The target was a COMM domain-containing protein from Drosophila. Its site comprised a largely hydrophobic set of strands, the adjacent C-terminal helix and nearby loops, and the starting design was a helical minibinder of 63 residues. All structures and binding changes described here were computed, and none was observed experimentally.

Target sequence: MDLLKNIDNKEIFVEVLHLAVDYLIGNITEKQTLRLSHKYGFQNPYDFLLATRTLSAFYMNYNLDIKRDDSTLFPYLSPEMNRLVPMVLAARQPEVATHKLECAKGTMLFMESFSWDTRLILGDSSFGENVHQVTTLNLNCRQNKTNRILFFEMNKEKLNSFISLLEKILEQ

Starting binder: SPPSFSEEEIEEFVESAQKSGNTEALATLLSPDSSIKEKKRAMRKIFGDKPREVIREMKKAAQ

Here is the predicted structure of the unmutated complex.
């Protein structure tokens, strides 16, 4: 990846690095990034978008606590330019750490609300009435910033058994 | 120890959860062979950080 080699001004490169953090944490969109390409000297806006996304992915996976030679992070950048990359991450670390935490939560379901509906189903009309309870439990959750509904359908006996199981797990 | 479910009951719960895409986590939660740590992780995958609130509402539905 040598898309970054065309940036030879430290101040412009630092601006691009900050934009890559903004892209990572969601402060700018893909369309906004494409519109900014001319400001930073990219004739092809998609090359700038690719460079920005590459830097964002690098920052998502970079660990400042692991010692490494940061003068050679990108092979087509000077040692001075390479050292700027972790410096900008360090300056933005609180925002990036918050974003990483939100992404970790996004791989798990987070229940925002729930609803339930109980239906009574009458059996046939033979010699006795048979009433069967069917309960639907709908959990409105978020996963990766999308809404998702978890749907469970149980009779009363299975619902009570399921409740007991969950309570036992929480007690331990 | 938690209540156990038969293989048939586990299949019924997993079938009910297929719309959610959490069938593996539900199967882990219901299996008698899963450790308590595995069950707690599955509970978090299914219910997130609000399992007590879900239990409270399930109890209302069971009334």
């Amino acid at each position: 990846m040598d898309l970054l080699k065309n940036i030879d001004n430290k101040e412009i490169f630092v601006e691009v690095l900050h934009l890559a953090v903004d892209y990572l944490i969601g402060n700018i969109t893909e369309k906004q990034t494409l519109r900014l390409s001319h400001k930073y000297g990219f004739q092809n806006p998609y090359d700038f978008l690719l460079a920005t996304r590459t830097l964002s992915a690098f920052y998502m996976n970079y660990n400042l606590d692991i010692k490494r030679d940061d003068s050679t992070l990108f092979p087509y950048l000077s040692p001075e330019m390479n050292r700027l990359v972790p410096m900008v991450l360090a300056a933005r670390q609180p925002e990036v750490a918050t974003h990483k935490l939100e992404c970790a939560k996004g791989t798990m379901l987070f229940m925002e609300s729930f609803s339930w509906d109980t239906r009574l189903i009458l059996g046939d009309s033979s010699f006795g009435e048979n009433v069967h309870q069917v309960t639907t439990l709908n959990l409105n959750c978020r996963q990766n910033k999308t809404n998702r509904i978890l749907f469970f359908e149980m009779n009363k006996e299975k619902l009570n058994s399921f409740i007991s199981l969950l309570e036992k797990i929480l007690e331990q | 120890s938690p209540p156990s479910f038969s293989e048939e009951e586990i299949e019924e719960f997993v079938e009910s959860a297929q719309k959610s895409g959490n069938t593996e986590a539900l199967a882990t939660l219901l299996s008698p062979d899963s450790s308590i740590k595995e069950k707690k992780r599955a509970m978090r995958k299914i219910f997130g950080d609000k399992p007590r609130e879900v239990i409270r509402e399930m109890k209302k539905a069971a009334q």

Each mutant was made by swapping binder residues in the incumbent, the best design up to that point, and was compared with it.

## Mutant 1

The predicted outcome of A to F at position 17, N to W at 22 and M to L at 58 was a gain in binding, and the swaps were kept. Binder A17 and N22 had only grazed the target. In a shifted pose, F17 rested on target F152, and W22 covered target L109, M111, L139 and C141. Binder L58 traded target L166 for F114 while retaining L137, L159, F162 and I163. Fuller burial of the hydrophobic strands probably helped.

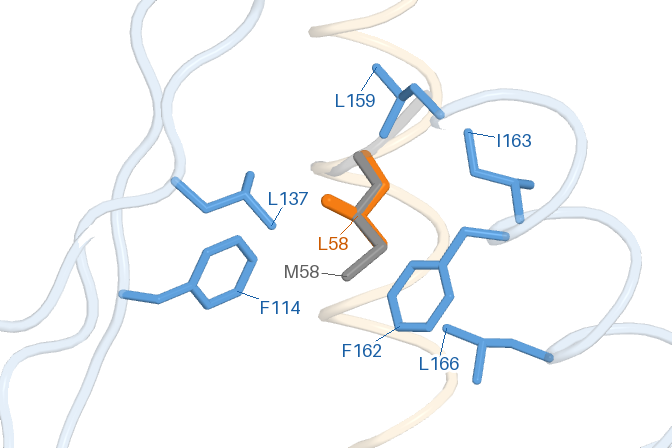
M to L at position 58 near target F114, L137 and F162, with the old side chain gray, the new one orange and target residues blue. Throughout, dashed lines are the polar contacts of just the one model drawn; the text follows the consensus of the predictions, so the two can differ.

## Mutant 2

Computationally, the binder carrying P to W at position 2 and A to F at 62 bound more favorably, and it became the incumbent. Binder P2 had lacked a lasting contact, whereas W2 lay against target K168, I169 and Q172. Binder F62 added target K156 and N160 to the L159 contact made by alanine. The rings plausibly shielded both ends of the target helix, including the aliphatic stems of its lysines.

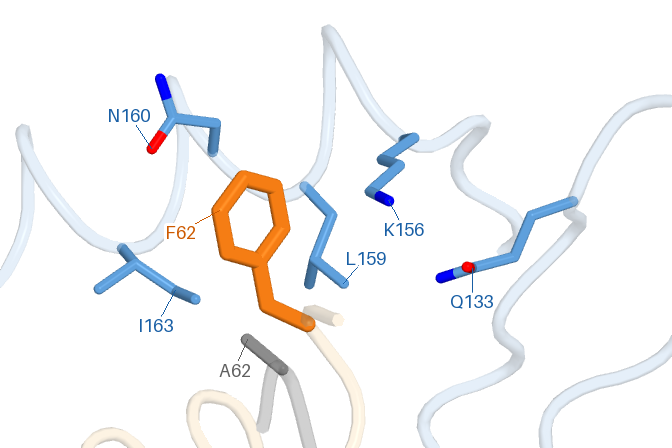
A to F at position 62 beside target K156, L159 and N160.

## Mutant 3

With V to L at position 54, I to A at 55 and A to V at 61, predicted binding improved, and all were carried forward. Binder L54 reached beyond target F114 to L137, F162 and L166, while the smaller A55 kept L166 but released E167. Binder V61 stayed on target W116 and gained L159, though a backbone hydrogen bond to Q133 disappeared. The binder's fourth helix thus appeared to fill the space between strands and helix more closely.

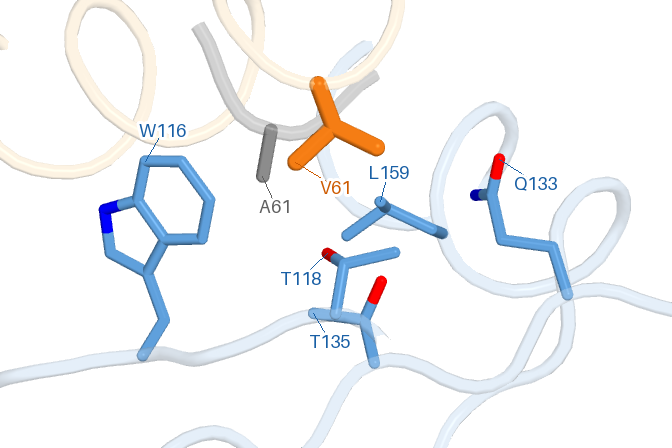
A to V at position 61 near target W116, Q133 and L159.

## Mutant 4

Modelled engagement of the target by the mutant with S to D at position 16 and F to E at 47 waned sharply, and no reliable pose emerged. Binder S16 had hydrogen-bonded to the backbone of target F151, and binder F47 had sat among target M111, L139, F162 and L166. Burying a carboxylate in that nonpolar pocket was probably costly.

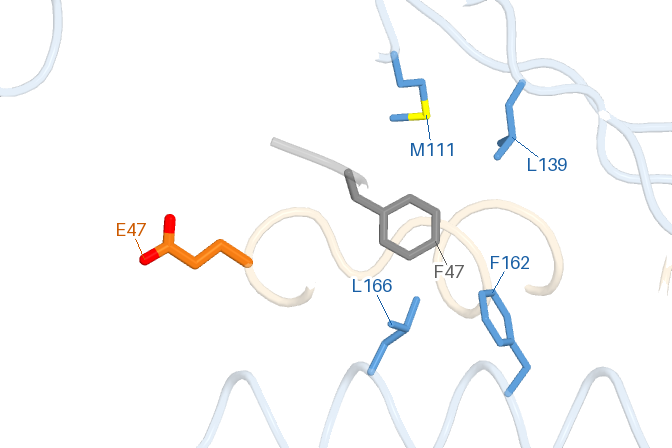
F to E at position 47 amid target M111, L139, F162 and L166.

## Mutant 5

Our model suggested that F to W at position 13, K to Y at 40, L to Y at 58 and F to R at 62 greatly hindered recognition, leaving the placement uncertain. Binder L58 had been enclosed by target W116, L137, L159, F162 and I163, perhaps too tightly for tyrosine. The other swaps also altered contacting residues, so no single cause could be assigned.

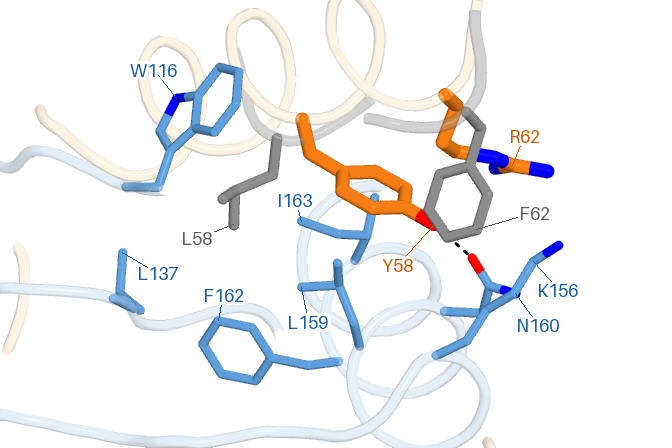
L to Y at position 58 and F to R at 62 near target W116, L159 and I163.

## Mutant 6

The computed result of F to M at position 47, V to A at 61 and F to M at 62 was a loss of binding. Of phenylalanine's pocket, binder M47 retained only target L166, and binder A61 lost target L159. Binder M62 preserved its predecessor's contacts, which pointed to thinner packing at 47 and 61 as the likelier cause.

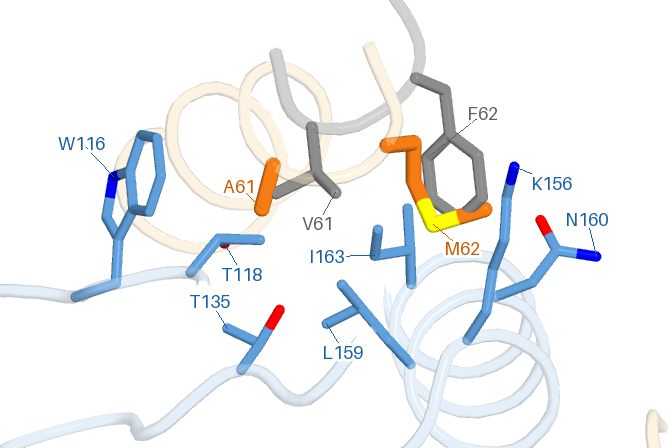
F to M at position 62 and V to A at 61 near target W116, L159 and I163.

## Mutant 7

The binder carrying S to R at position 20, L to A at 58 and K to V at 60 was predicted to bind far less favorably, with no dependable pose. Binder S20 had scarcely met the target, and binder K60 had leaned on target W116. Shortening L58 probably left a cavity at a deeply buried point.

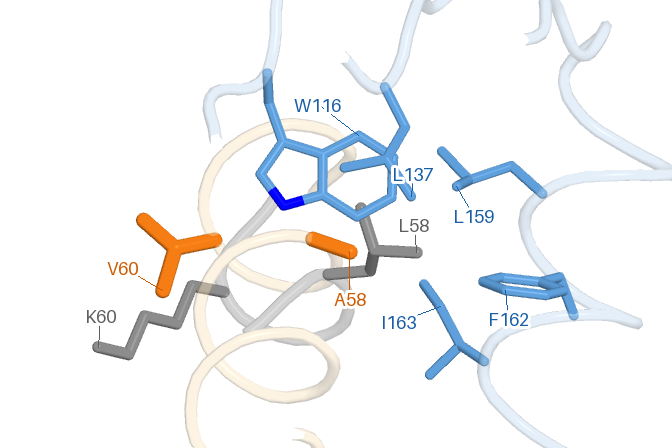
L to A at position 58 and K to V at 60 near target W116, L137 and F162.

## Mutant 8

With I to N at position 36, K to D at 45, L to V at 54 and F to Q at 62, modelled binding worsened. Binder N36 lost target I169, D45 lost M108, and V54 fell short of F162 and L166. Binder Q62 hydrogen-bonded to target N160 but left K156 and L159. The new polar contact apparently did not repay the lost packing.

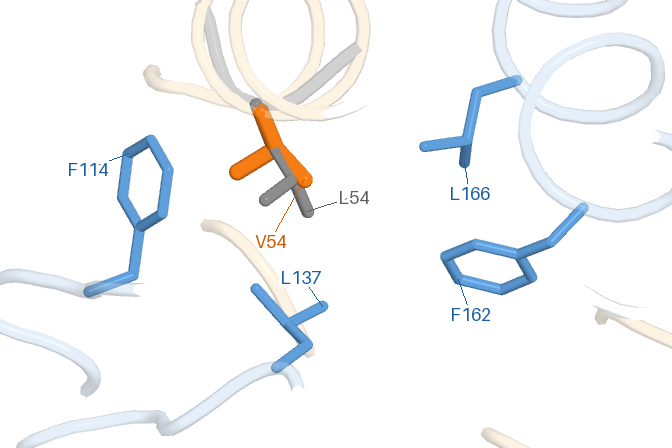
L to V at position 54 facing target F114, L137, F162 and L166.

## Mutant 9

Predicted engagement by the mutant with F to W at position 13 and L to K at 58 fell steeply, and its position on the target was unresolved. Lysine would have brought a charge into the hydrophobic pocket of binder L58. Tryptophan may also have crowded target F152, M154 and K158, where binder F13 had fitted.

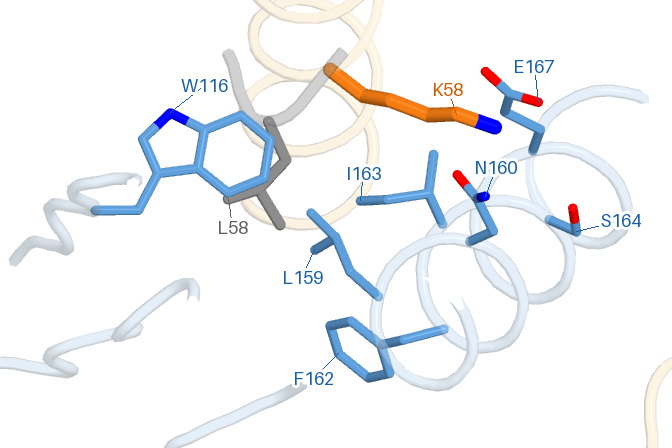
L to K at position 58 near target W116, L159, F162 and I163.

## Mutant 10

The model indicated that S to L at position 16, I to V at 36 and P to L at 51 severely impaired recognition, yielding no trustworthy complex. Leucine could not reproduce the hydroxyl bond from binder S16 to the target F151 backbone. Packing of binder I36 on target I169, and of binder P51 on target L170, may also have suffered.

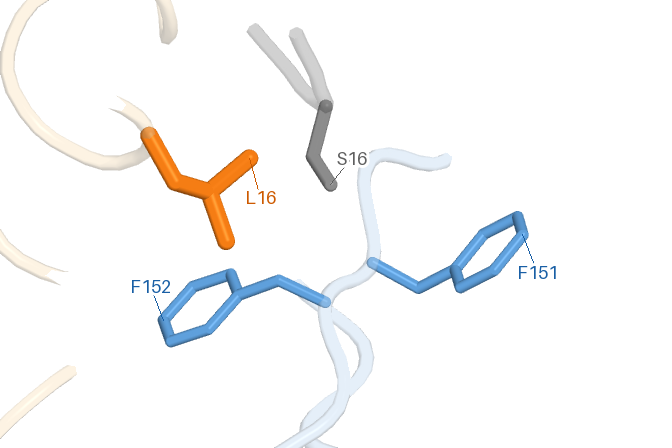
S to L at position 16 beside target F151 and F152.

## Mutant 11

The expected outcome of P to M at position 3, K to Q at 40 and R to K at 52 was a large loss of binding, without a settled pose. Binder P3 had nestled against target S161, S164 and L165, and its rigid ring possibly steadied the N-terminal loop. Binder K40 and R52 had touched target Q172 and L170, respectively, so they may have contributed too.

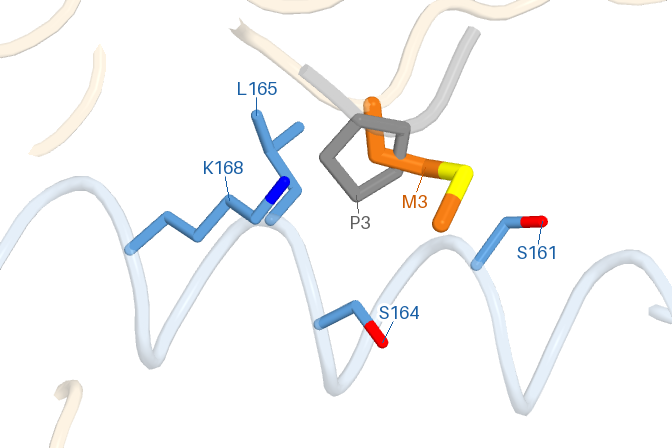
P to M at position 3 near target S161, S164 and L165.

## Mutant 12

In the calculation, the binder carrying W to D at position 22 and V to S at 61 compared unfavorably with the incumbent. Binder W22 had bonded to the target L109 backbone and spread across F110, M111, C141 and L150, whereas D22 made no stable contact. Binder S61 kept target W116 but lost L159. Both small polar residues presumably left hydrophobic surface uncovered.

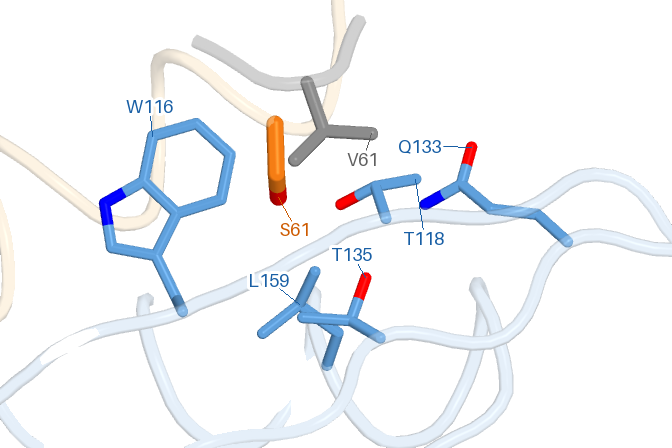
V to S at position 61 near target W116 and L159.

## Mutant 13

With E to A at position 12, F to Y at 13, K to Q at 39 and A to V at 55, predicted binding held, and the incumbent was retained. Binder E12's salt bridge to target K158 vanished, and Y13 also left that lysine while staying on F152 and M154. Binder Q39 still touched target I169, and V55 added E167. The salt bridge seemed dispensable, although gains elsewhere could have masked its loss.

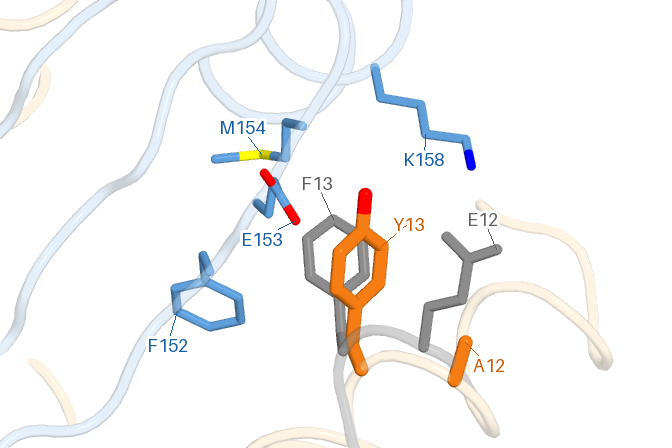
F to Y at position 13 and E to A at 12 near target F152, M154 and K158.

## Mutant 14

Computed engagement by the mutant with W to A at position 2 and L to A at 54 weakened greatly, and no convincing arrangement was found. Binder W2 had covered target L165, K168 and I169, while L54 had bridged strands and helix. Alanine was probably too short for these roles.

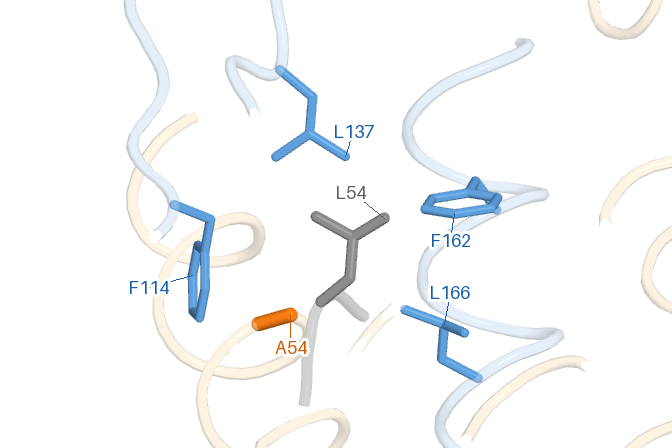
L to A at position 54 facing target F114, L137, F162 and L166.

## Mutant 15

According to the model, F to W at position 17, L to Y at 29 and V to Y at 61 strongly hindered recognition, and docking became uncertain. Binder F17 had contacted target L139, L150 and F152, binder L29 target L165, and binder V61 target W116 and L159. Each swap added bulk at an occupied spot, suggesting overcrowding.

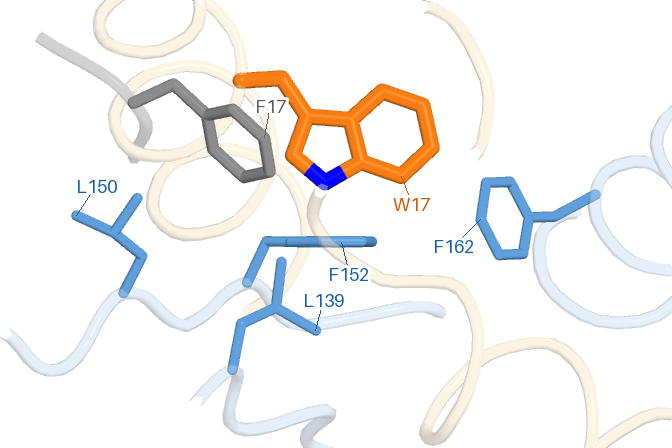
F to W at position 17 near target L139, L150 and F152.

## Mutant 16

The predicted effect of S to N at position 1, F to V at 17, A to V at 27 and K to S at 37 was a gain in binding, and this mutant became the incumbent. Binder N1 kept the backbone bond to target K168, while positions 27 and 37 remained off the interface. Binder V17 held target L150 and F152 but left L139. Binder W22 now reached L139 and binder L26 met F152, so the smaller residue may have let its neighbours settle, though no swap was tested alone.

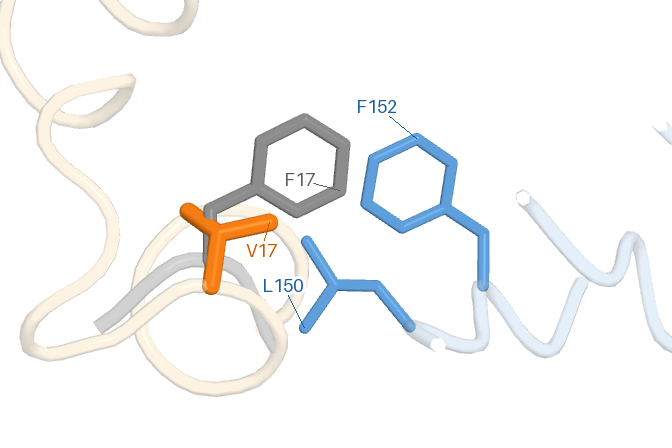
F to V at position 17 beside target L150 and F152.

## Mutant 17

Computationally, the binder carrying P to M at position 3, L to N at 30 and L to Y at 54 bound much less favorably and could not be placed reliably. Binder L30 had only brushed target L165. Tyrosine was possibly too large for the space L54 filled among target F114, L137 and L166, but the loss of proline confounded that reading.

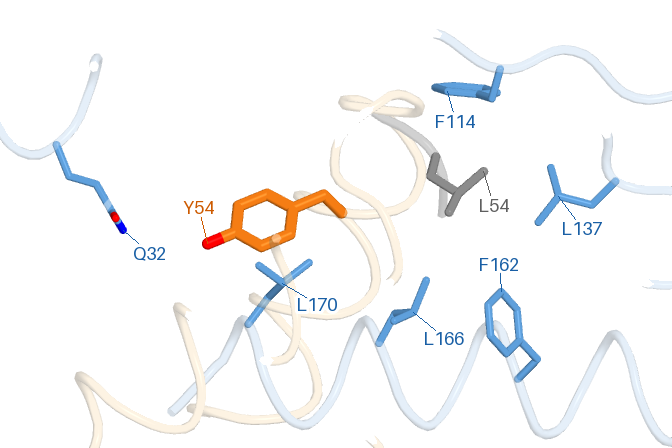
L to Y at position 54 among target F114, L137 and L166.

## Mutant 18

With P to M at position 3 and L to V at 29, modelled binding deteriorated greatly, leaving no credible pose. Binder P3 and L29 had both rested on target L165. Methionine at 3 had accompanied a large loss each time, implicating it without isolating it.

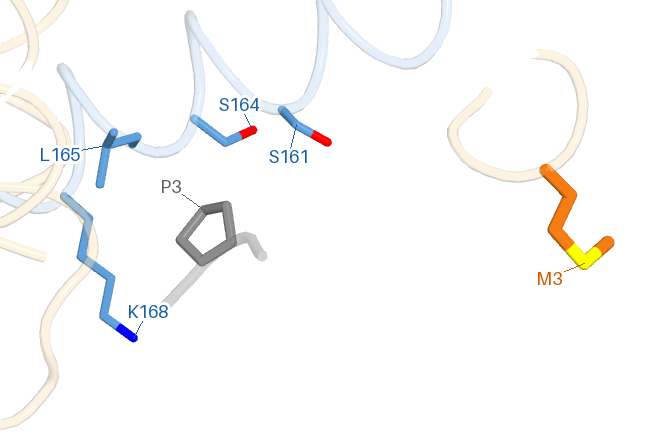
P to M at position 3 beside target S161, S164, L165 and K168.

## Mutant 19

Predicted engagement by the mutant with P to S at position 3 and R to K at 44 waned. Binder S3 no longer held target S161, S164 or L165, and binder K44 lost arginine's contacts with target I28 and T29. Both departures fitted a loosening of the interface's edges.

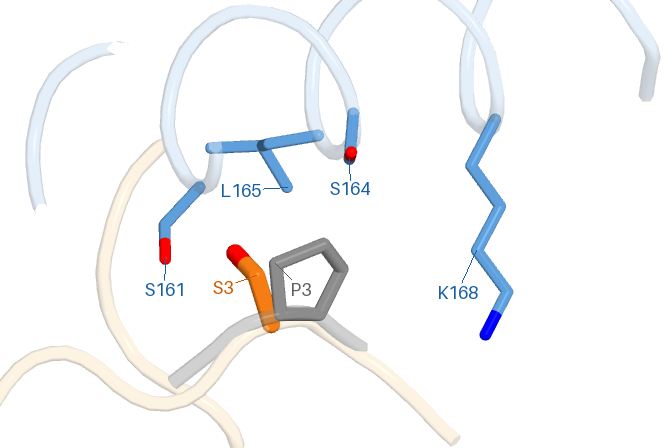
P to S at position 3 near target S161, S164 and L165.

## The final design

The best design was mutant 16, which accumulated the swaps of mutants 1, 2, 3 and 16. It had a confidently modelled interface and was predicted to bind far better than the start.

Final binder: NWPSFSEEEIEEFVESVQKSGWTEALVTLLSPDSSISEKKRAMRKIFGDKPRELARELKKVFQ

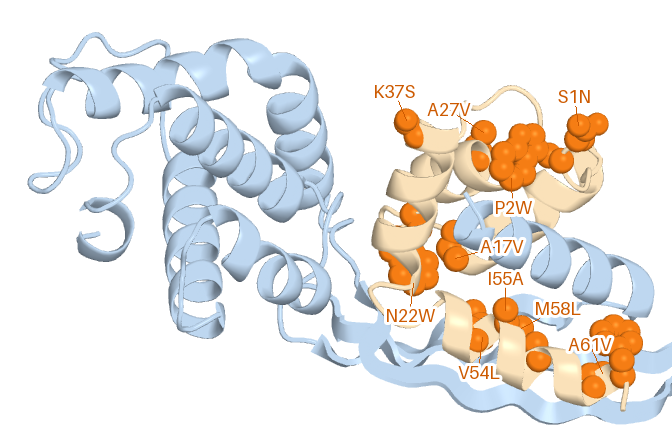
The final complex, with the target pale blue, the binder pale orange and side chains that differ from the start as orange spheres.

The predictions favored close hydrophobic packing between the target's strands and helix, although combined swaps made individual preferences inferences. At the centre, they favored binder F47 against target M111, L139, F162 and L166, leucines at 54 and 58 around target L137, and a compact V61 on target W116 and L159. Larger aromatics suited the margins, with binder W22 on the strands and W2 and F62 at opposite ends of the target helix.

The favored design also kept a rigid proline at 3, a hydrogen-bonding serine at 16 and a modest hydrophobic residue at 17, while its salt bridge to target K158 appeared less important. The predictions argued against charges at 47 or 58, alanine or tyrosine at 54 or 58, tryptophan at 13 or 17, and small polar replacements at 22 or 61.